# Cas2 nanobody: contacts at the Arg63–Met71 site

## The target and its site

The target is bacterial Cas2, a CRISPR-associated endoribonuclease; the chain used here may be one domain of it. Cas2 proteins are best known for working with Cas1 when new spacers are added to a CRISPR array.

Target sequence: MKKEGTRFMRILVFFDLPTETAENRHNAAKFRNNLIKDGYYMLQYSVYCRICRGMDSSEKHIRRLMMRTPMEGNIRVLEITEKQYERMKIILGKKQLAEQIDSRQLVFF

The binder is a nanobody of 120 residues, numbered sequentially along the chain rather than by an antibody scheme.

Starting design: QVQLQESGGGLVQPGGSLRLSCTASESNPNIWLVGWYRQISGKERELVARILPRYGDTDYSDSVKGRFTITRDNTKNTVYLQMNSLKRGDTAVYYCNAREATSTSSRSIWGQGTQVTVSS

The site is the end of a target helix (Arg63, Met66, Met67, Arg68) and the loop that follows it (Thr69, Pro70, Met71). It offers greasy methionines, positive charge and exposed backbone. In the starting design, Trp32 of CDR1 packed on Met66. In CDR2, Arg50 hydrogen-bonded to the backbone of Met67 and Thr69, Leu52 packed on Arg63, Met66 and Met67, Tyr55 packed on Arg63, and Asp57 formed a salt bridge with Arg63. Arg99 of CDR3 hydrogen-bonded to the backbone of Pro70.

The structures and every gain, loss or tie described below are computed estimates, not measurements.

## CDR2 and the Met71 edge of CDR3

The first mutant carried R50Y. Arg50 sat in CDR2, with its side chain hydrogen-bonded to the backbone of target Met67 and Thr69. The mutant is expected to be a much weaker binder than the starting design, which was kept. The model gave no reliable placement for Tyr50; the loss of arginine's positive charge and long polar side chain probably matters.

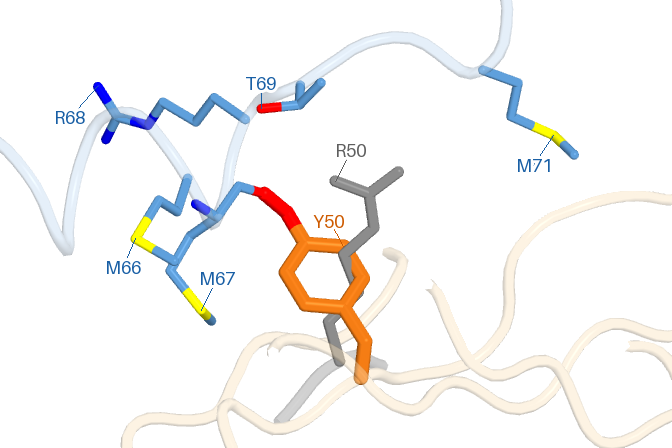
Close-up of R50Y near target Met66, Met67, Arg68, Thr69 and Met71, with the old side chain gray, the new one orange and the target's residues blue. Throughout, dashed lines are the polar contacts of just the one model drawn; a bond that most other predictions lack is treated as absent in the text.

Next came S108T, in CDR3, where Ser108 made only slight contact with target Met71. This mutant is expected to bind about as well as the best design so far, and the substitution was not carried forward. Thr108 touched Met71 just as lightly, in keeping with how small and similar the two side chains are.

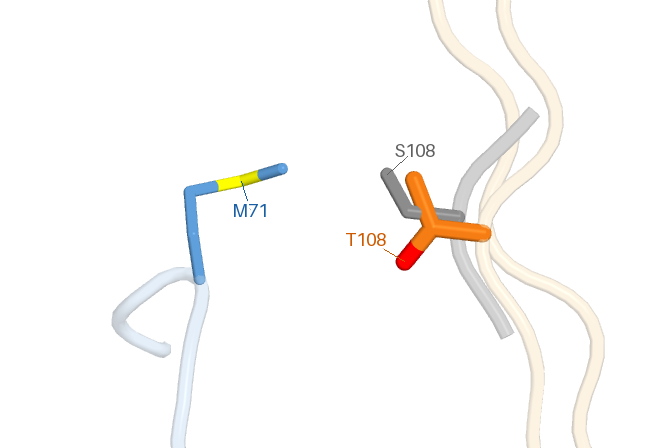
Close-up of S108T beside target Met71.

The mutant R50K/Y55S/D57K changed three CDR2 residues at once: Arg50 on the Met67 and Thr69 backbone, Tyr55 packed on Arg63, and Asp57 in its salt bridge with Arg63. It is expected to be a much weaker binder, so all three were dropped. None of the new residues was placed with confidence. Lysine at 57 would put positive charge near target Arg63, a likely problem, but the three effects cannot be separated here.

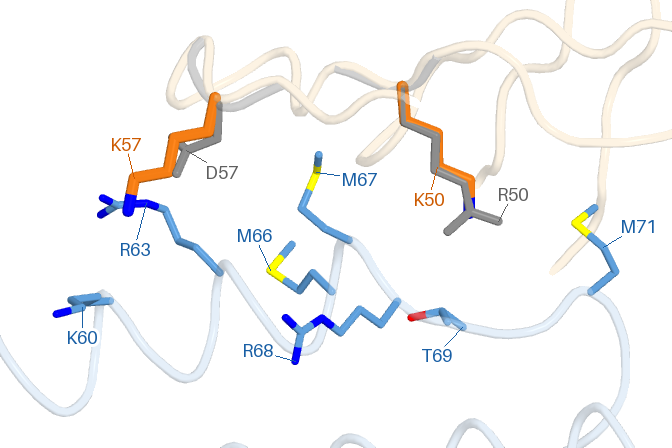
Close-up of R50K and D57K, laid onto the earlier design's pose, near target Lys60, Arg63, Met66, Met67, Arg68, Thr69 and Met71.

## Position 33 of CDR1

L33R changed a CDR1 leucine that only brushed target Met66 and Met67. The mutant is expected to be a stronger binder and became the best design so far, so Arg33 was carried forward. Its side chain hydrogen-bonded to the backbone of Met66 and Met67 and to Thr69, and packed on Met67; binder Asp59 also gained packing on Met67. Arginine probably suits this spot because it is long and polar enough to use exposed backbone that leucine cannot.

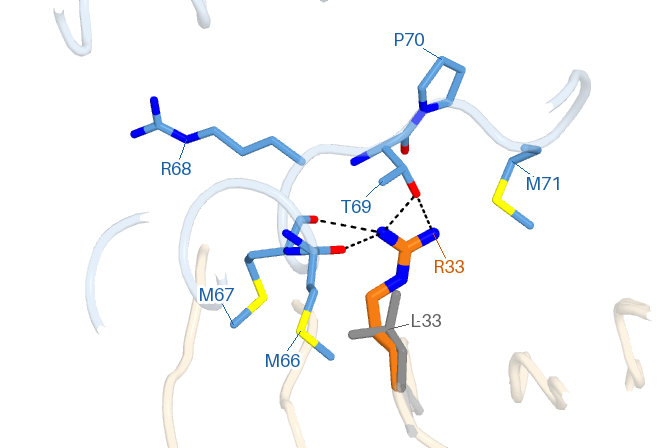
Close-up of L33R near target Met66, Met67, Arg68, Thr69, Pro70 and Met71.

## Between Met67 and Met71

I51N/Y55T/S108I combined two CDR2 substitutions with one in CDR3. Ile51 had grazed target Met67, Tyr55 had packed on Arg63, and Ser108 had lightly touched Met71. The mutant is expected to be a much weaker binder, and Arg33 stayed in place without these additions. No dependable pose emerged for the new residues. Losing the aromatic ring at 55 may have contributed, though the combination hides each share.

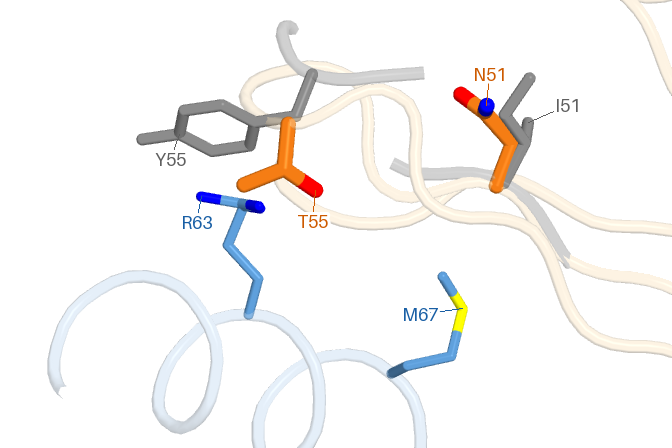
Close-up of Y55T and I51N, laid onto the earlier design's pose, near target Arg63 and Met67.

R33L/R99N/T102L returned position 33 to leucine and altered two CDR3 residues. Arg33 held the Met66 and Met67 backbone and Thr69, Arg99 lightly touched Met71, and Thr102 had no steady contact with the target. The mutant is expected to be a weaker binder, so Arg33 was retained. Leu33 again only skimmed the two methionines, while Asn99 and Leu102 made no steady contact. Arg50 lost its packing on Met67, and Tyr37 gained packing on Met71. The earlier single substitution suggests that losing Arg33 was costly; the shares of the other two remain unknown.

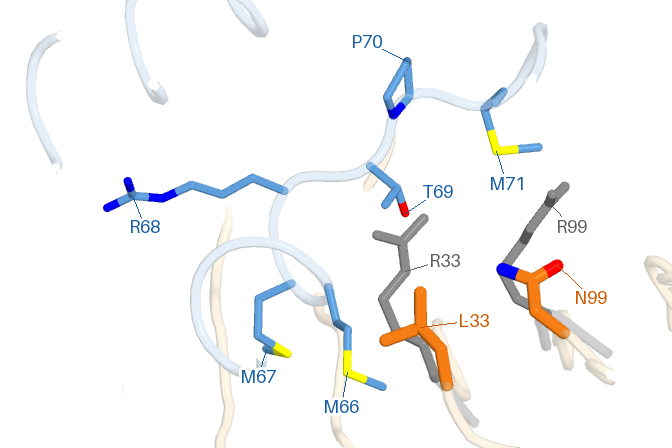
Close-up of R33L and R99N near target Met66, Met67, Arg68, Thr69, Pro70 and Met71.

I51P/L52F/Y55R stayed within CDR2. Ile51 touched target Met67 lightly, Leu52 packed on Arg63, Met66 and Met67, and Tyr55 packed on Arg63. The mutant is expected to be a much weaker binder, and the best design so far was unchanged. None of the three replacements settled credibly. Proline can disturb a loop's backbone, and Arg55 would bring like charge towards Arg63, but no single culprit can be named.

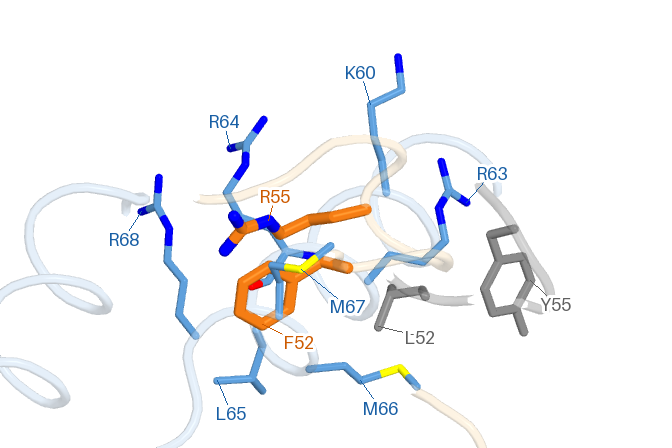
Close-up of L52F and Y55R, laid onto the earlier design's pose, near target Lys60, Arg63, Arg64, Leu65, Met66, Met67 and Arg68.

## CDR1 and CDR2 at the helix end

R33Y replaced the arginine that bonded to the Met66 and Met67 backbone and to Thr69 of the target. It is expected to be a weaker binder, so Arg33 remained. Tyr33 made only glancing contact with Met66 and Thr69. Aromatic bulk apparently does not make up for arginine's hydrogen bonds.

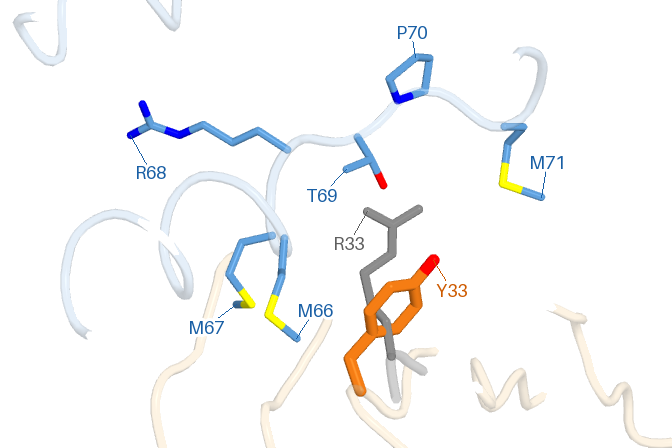
Close-up of R33Y near target Met66, Met67, Arg68, Thr69, Pro70 and Met71.

L52P tested the CDR2 leucine that packed on target Arg63, Met66 and Met67. A much weaker binder is expected, and Leu52 was kept. Pro52 had no trustworthy pose. Proline's rigid ring probably both removes leucine's flexible greasy side chain and strains the loop.

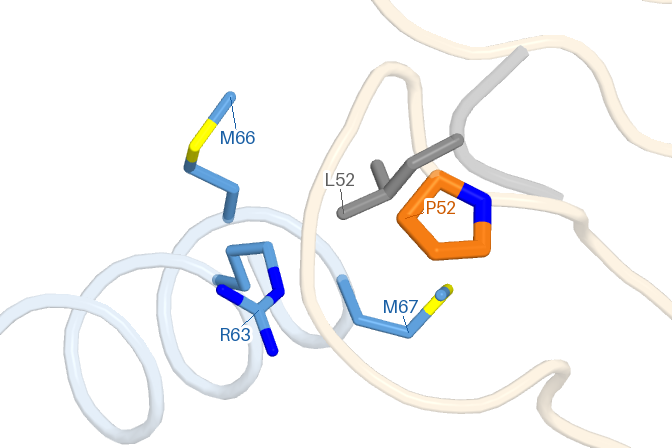
Close-up of L52P, laid onto the earlier design's pose, near target Arg63, Met66 and Met67.

Y55L removed the CDR2 tyrosine packed on target Arg63. This mutant, too, is expected to be a much weaker binder, leaving Tyr55 in the best design so far. Leu55 could not be placed with confidence. Since leucine is still greasy, the aromatic ring, the hydroxyl or both may be what counts.

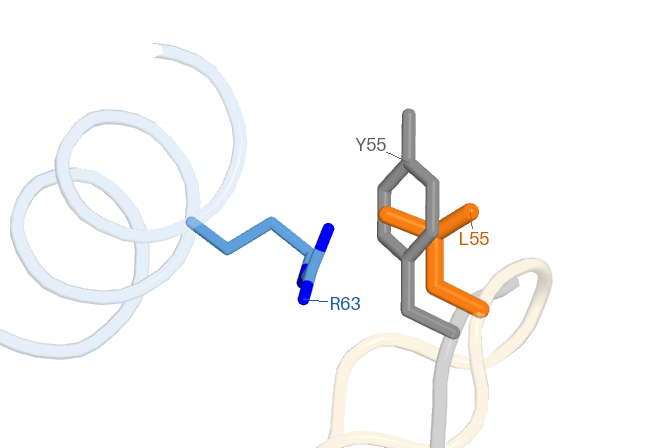
Close-up of Y55L near target Arg63.

R33Q kept a polar side chain at position 33 but gave up the charge of Arg33, which bonded to the Met66 and Met67 backbone and to Thr69. The mutant is expected to be a much weaker binder, and Arg33 stayed. Gln33 had no secure pose. Its shorter, neutral side chain may be inadequate, but the contacts do not explain why it fared worse than tyrosine.

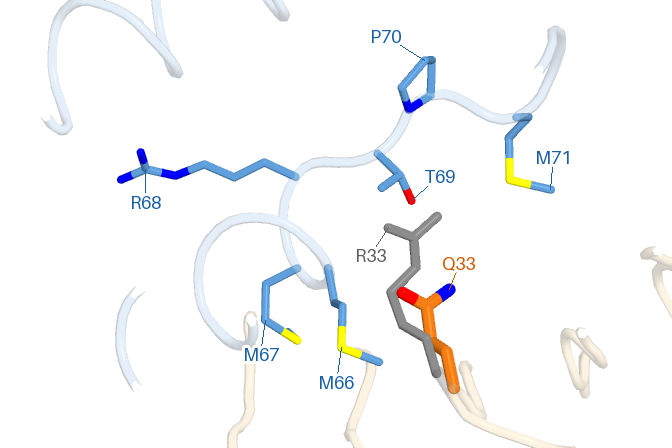
Close-up of R33Q near target Met66, Met67, Arg68, Thr69, Pro70 and Met71.

## From Met66 to Arg68, and on to Met71

W32Y/T58F/D59E paired a CDR1 substitution with two in CDR2. Trp32 packed on target Met66, Thr58 barely reached Met67, and Asp59 packed on Met67. The mutant is expected to be a stronger binder, and all three substitutions were carried forward. Tyr32 kept the Met66 packing and added a hydrogen bond to Thr69; Glu59 kept Met67 and added a salt bridge with Arg68. Phe58 still only grazed Met67. Arg33 gained a hydrogen bond to the Thr69 backbone, while Asp57 lost packing on Arg63. The added polar and charged contacts plausibly helped, but the gain belongs to the set.

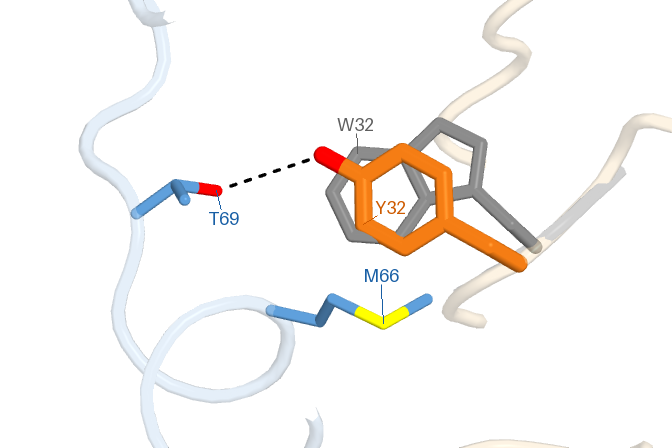
Close-up of W32Y near target Met66 and Thr69.

S108N revisited the CDR3 serine that lightly touched target Met71. The mutant is expected to be a stronger binder and became the best design so far, with Asn108 carried forward. Asn108 packed on Met71 and its side chain hydrogen-bonded to that residue's backbone. Arg99 also gained hydrogen bonds to Thr69 and to the Pro70 backbone. Asparagine's larger polar side chain probably offers what serine could not.

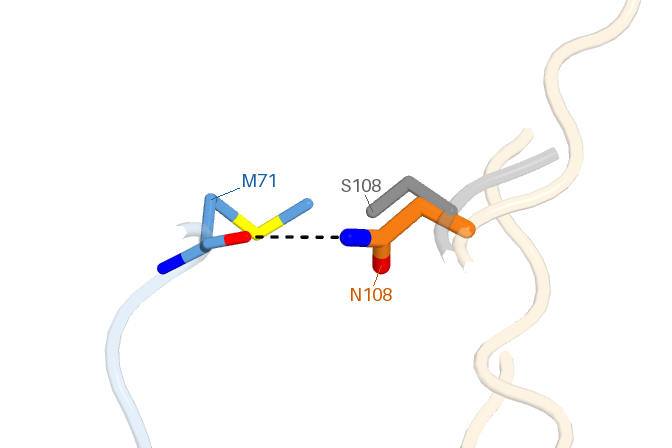
Close-up of S108N beside target Met71.

## The Arg63 side and the rim of CDR1

D57Q neutralized the CDR2 aspartate in a salt bridge with target Arg63. It is expected to be a weaker binder, so Asp57 was kept. Gln57 hydrogen-bonded to Arg63 and packed on Met67, yet the lost negative charge probably outweighed those contacts.

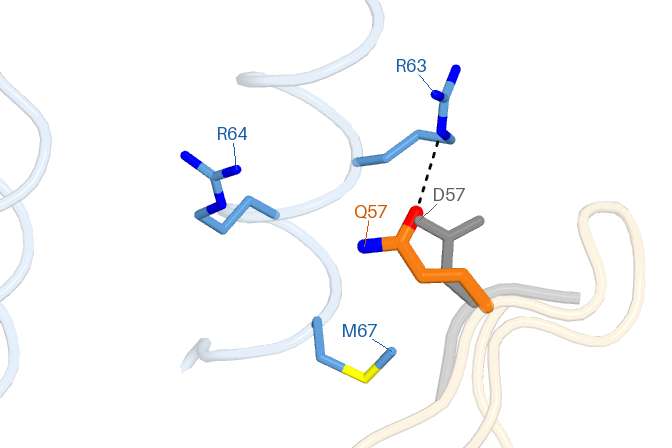
Close-up of D57Q near target Arg63, Arg64 and Met67.

Y55R, now on its own, replaced the tyrosine packed on target Arg63. The mutant is expected to be a much weaker binder, and Tyr55 stayed. No firm pose was found for Arg55. Like charges near Arg63 probably repel, and the aromatic ring is lost as well.

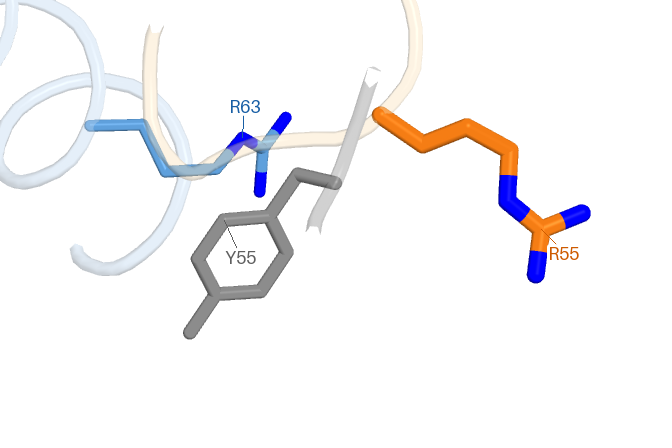
Close-up of Y55R, laid onto the earlier design's pose, near target Arg63.

N30S altered a CDR1 residue without steady target contact. The mutant is expected to bind about equally well, and Asn30 was kept. Ser30 made no steady contact either, which fits a position at the rim.

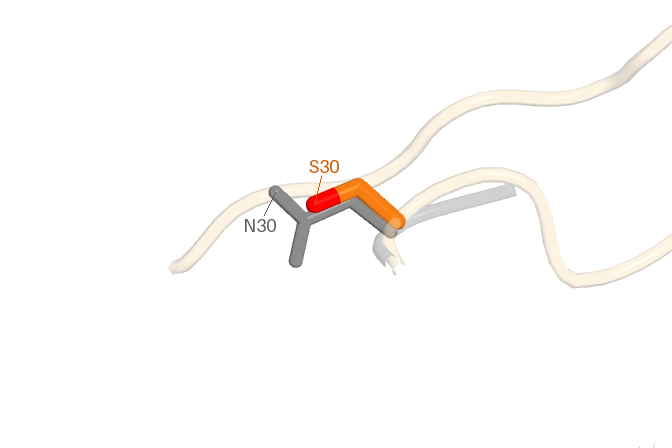
Close-up of N30S, with no target residue close enough to be drawn.

## The resulting interface

The best design overall carries L33R, W32Y, T58F, D59E and S108N. It is expected to be a much stronger binder than the starting design, though confidence in its modelled interface is only moderate.

Final design: QVQLQESGGGLVQPGGSLRLSCTASESNPNIYRVGWYRQISGKERELVARILPRYGDFEYSDSVKGRFTITRDNTKNTVYLQMNSLKRGDTAVYYCNAREATSTSSRNIWGQGTQVTVSS

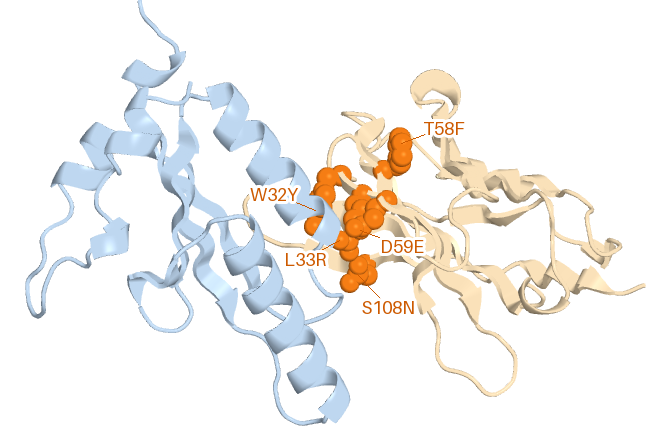
The whole final complex, with the target pale blue, the binder pale orange and the side chains that differ from the start shown as orange spheres.

## What this target wants from a binder

The predictions favor a binder that meets the methionines with greasy or aromatic side chains, the arginines with negative charge, and the exposed backbone with long polar groups. Arginine is the best choice tried at 33, ahead of leucine, tyrosine and glutamine. Arg50 also appears important: tyrosine alone was predicted to be much worse, while lysine was tried only in a combination.

Near target Arg63, Tyr55 and Asp57 are favored. Leucine and arginine each failed alone at 55, and glutamine fell short at 57, so lost aromaticity, lost negative charge and added positive charge all look risky. Leu52 should stay greasy and flexible; proline is best avoided there, and phenylalanine was never isolated.

Tyr32 and Glu59 suit Met66, Thr69 and Arg68 in the model, but their separate value, and that of Phe58, is unproven. At 108, asparagine is favored over serine for reaching Met71, while threonine offered nothing extra. Binder Glu44 lies near target Glu23, a pairing of like charges that no mutant tested.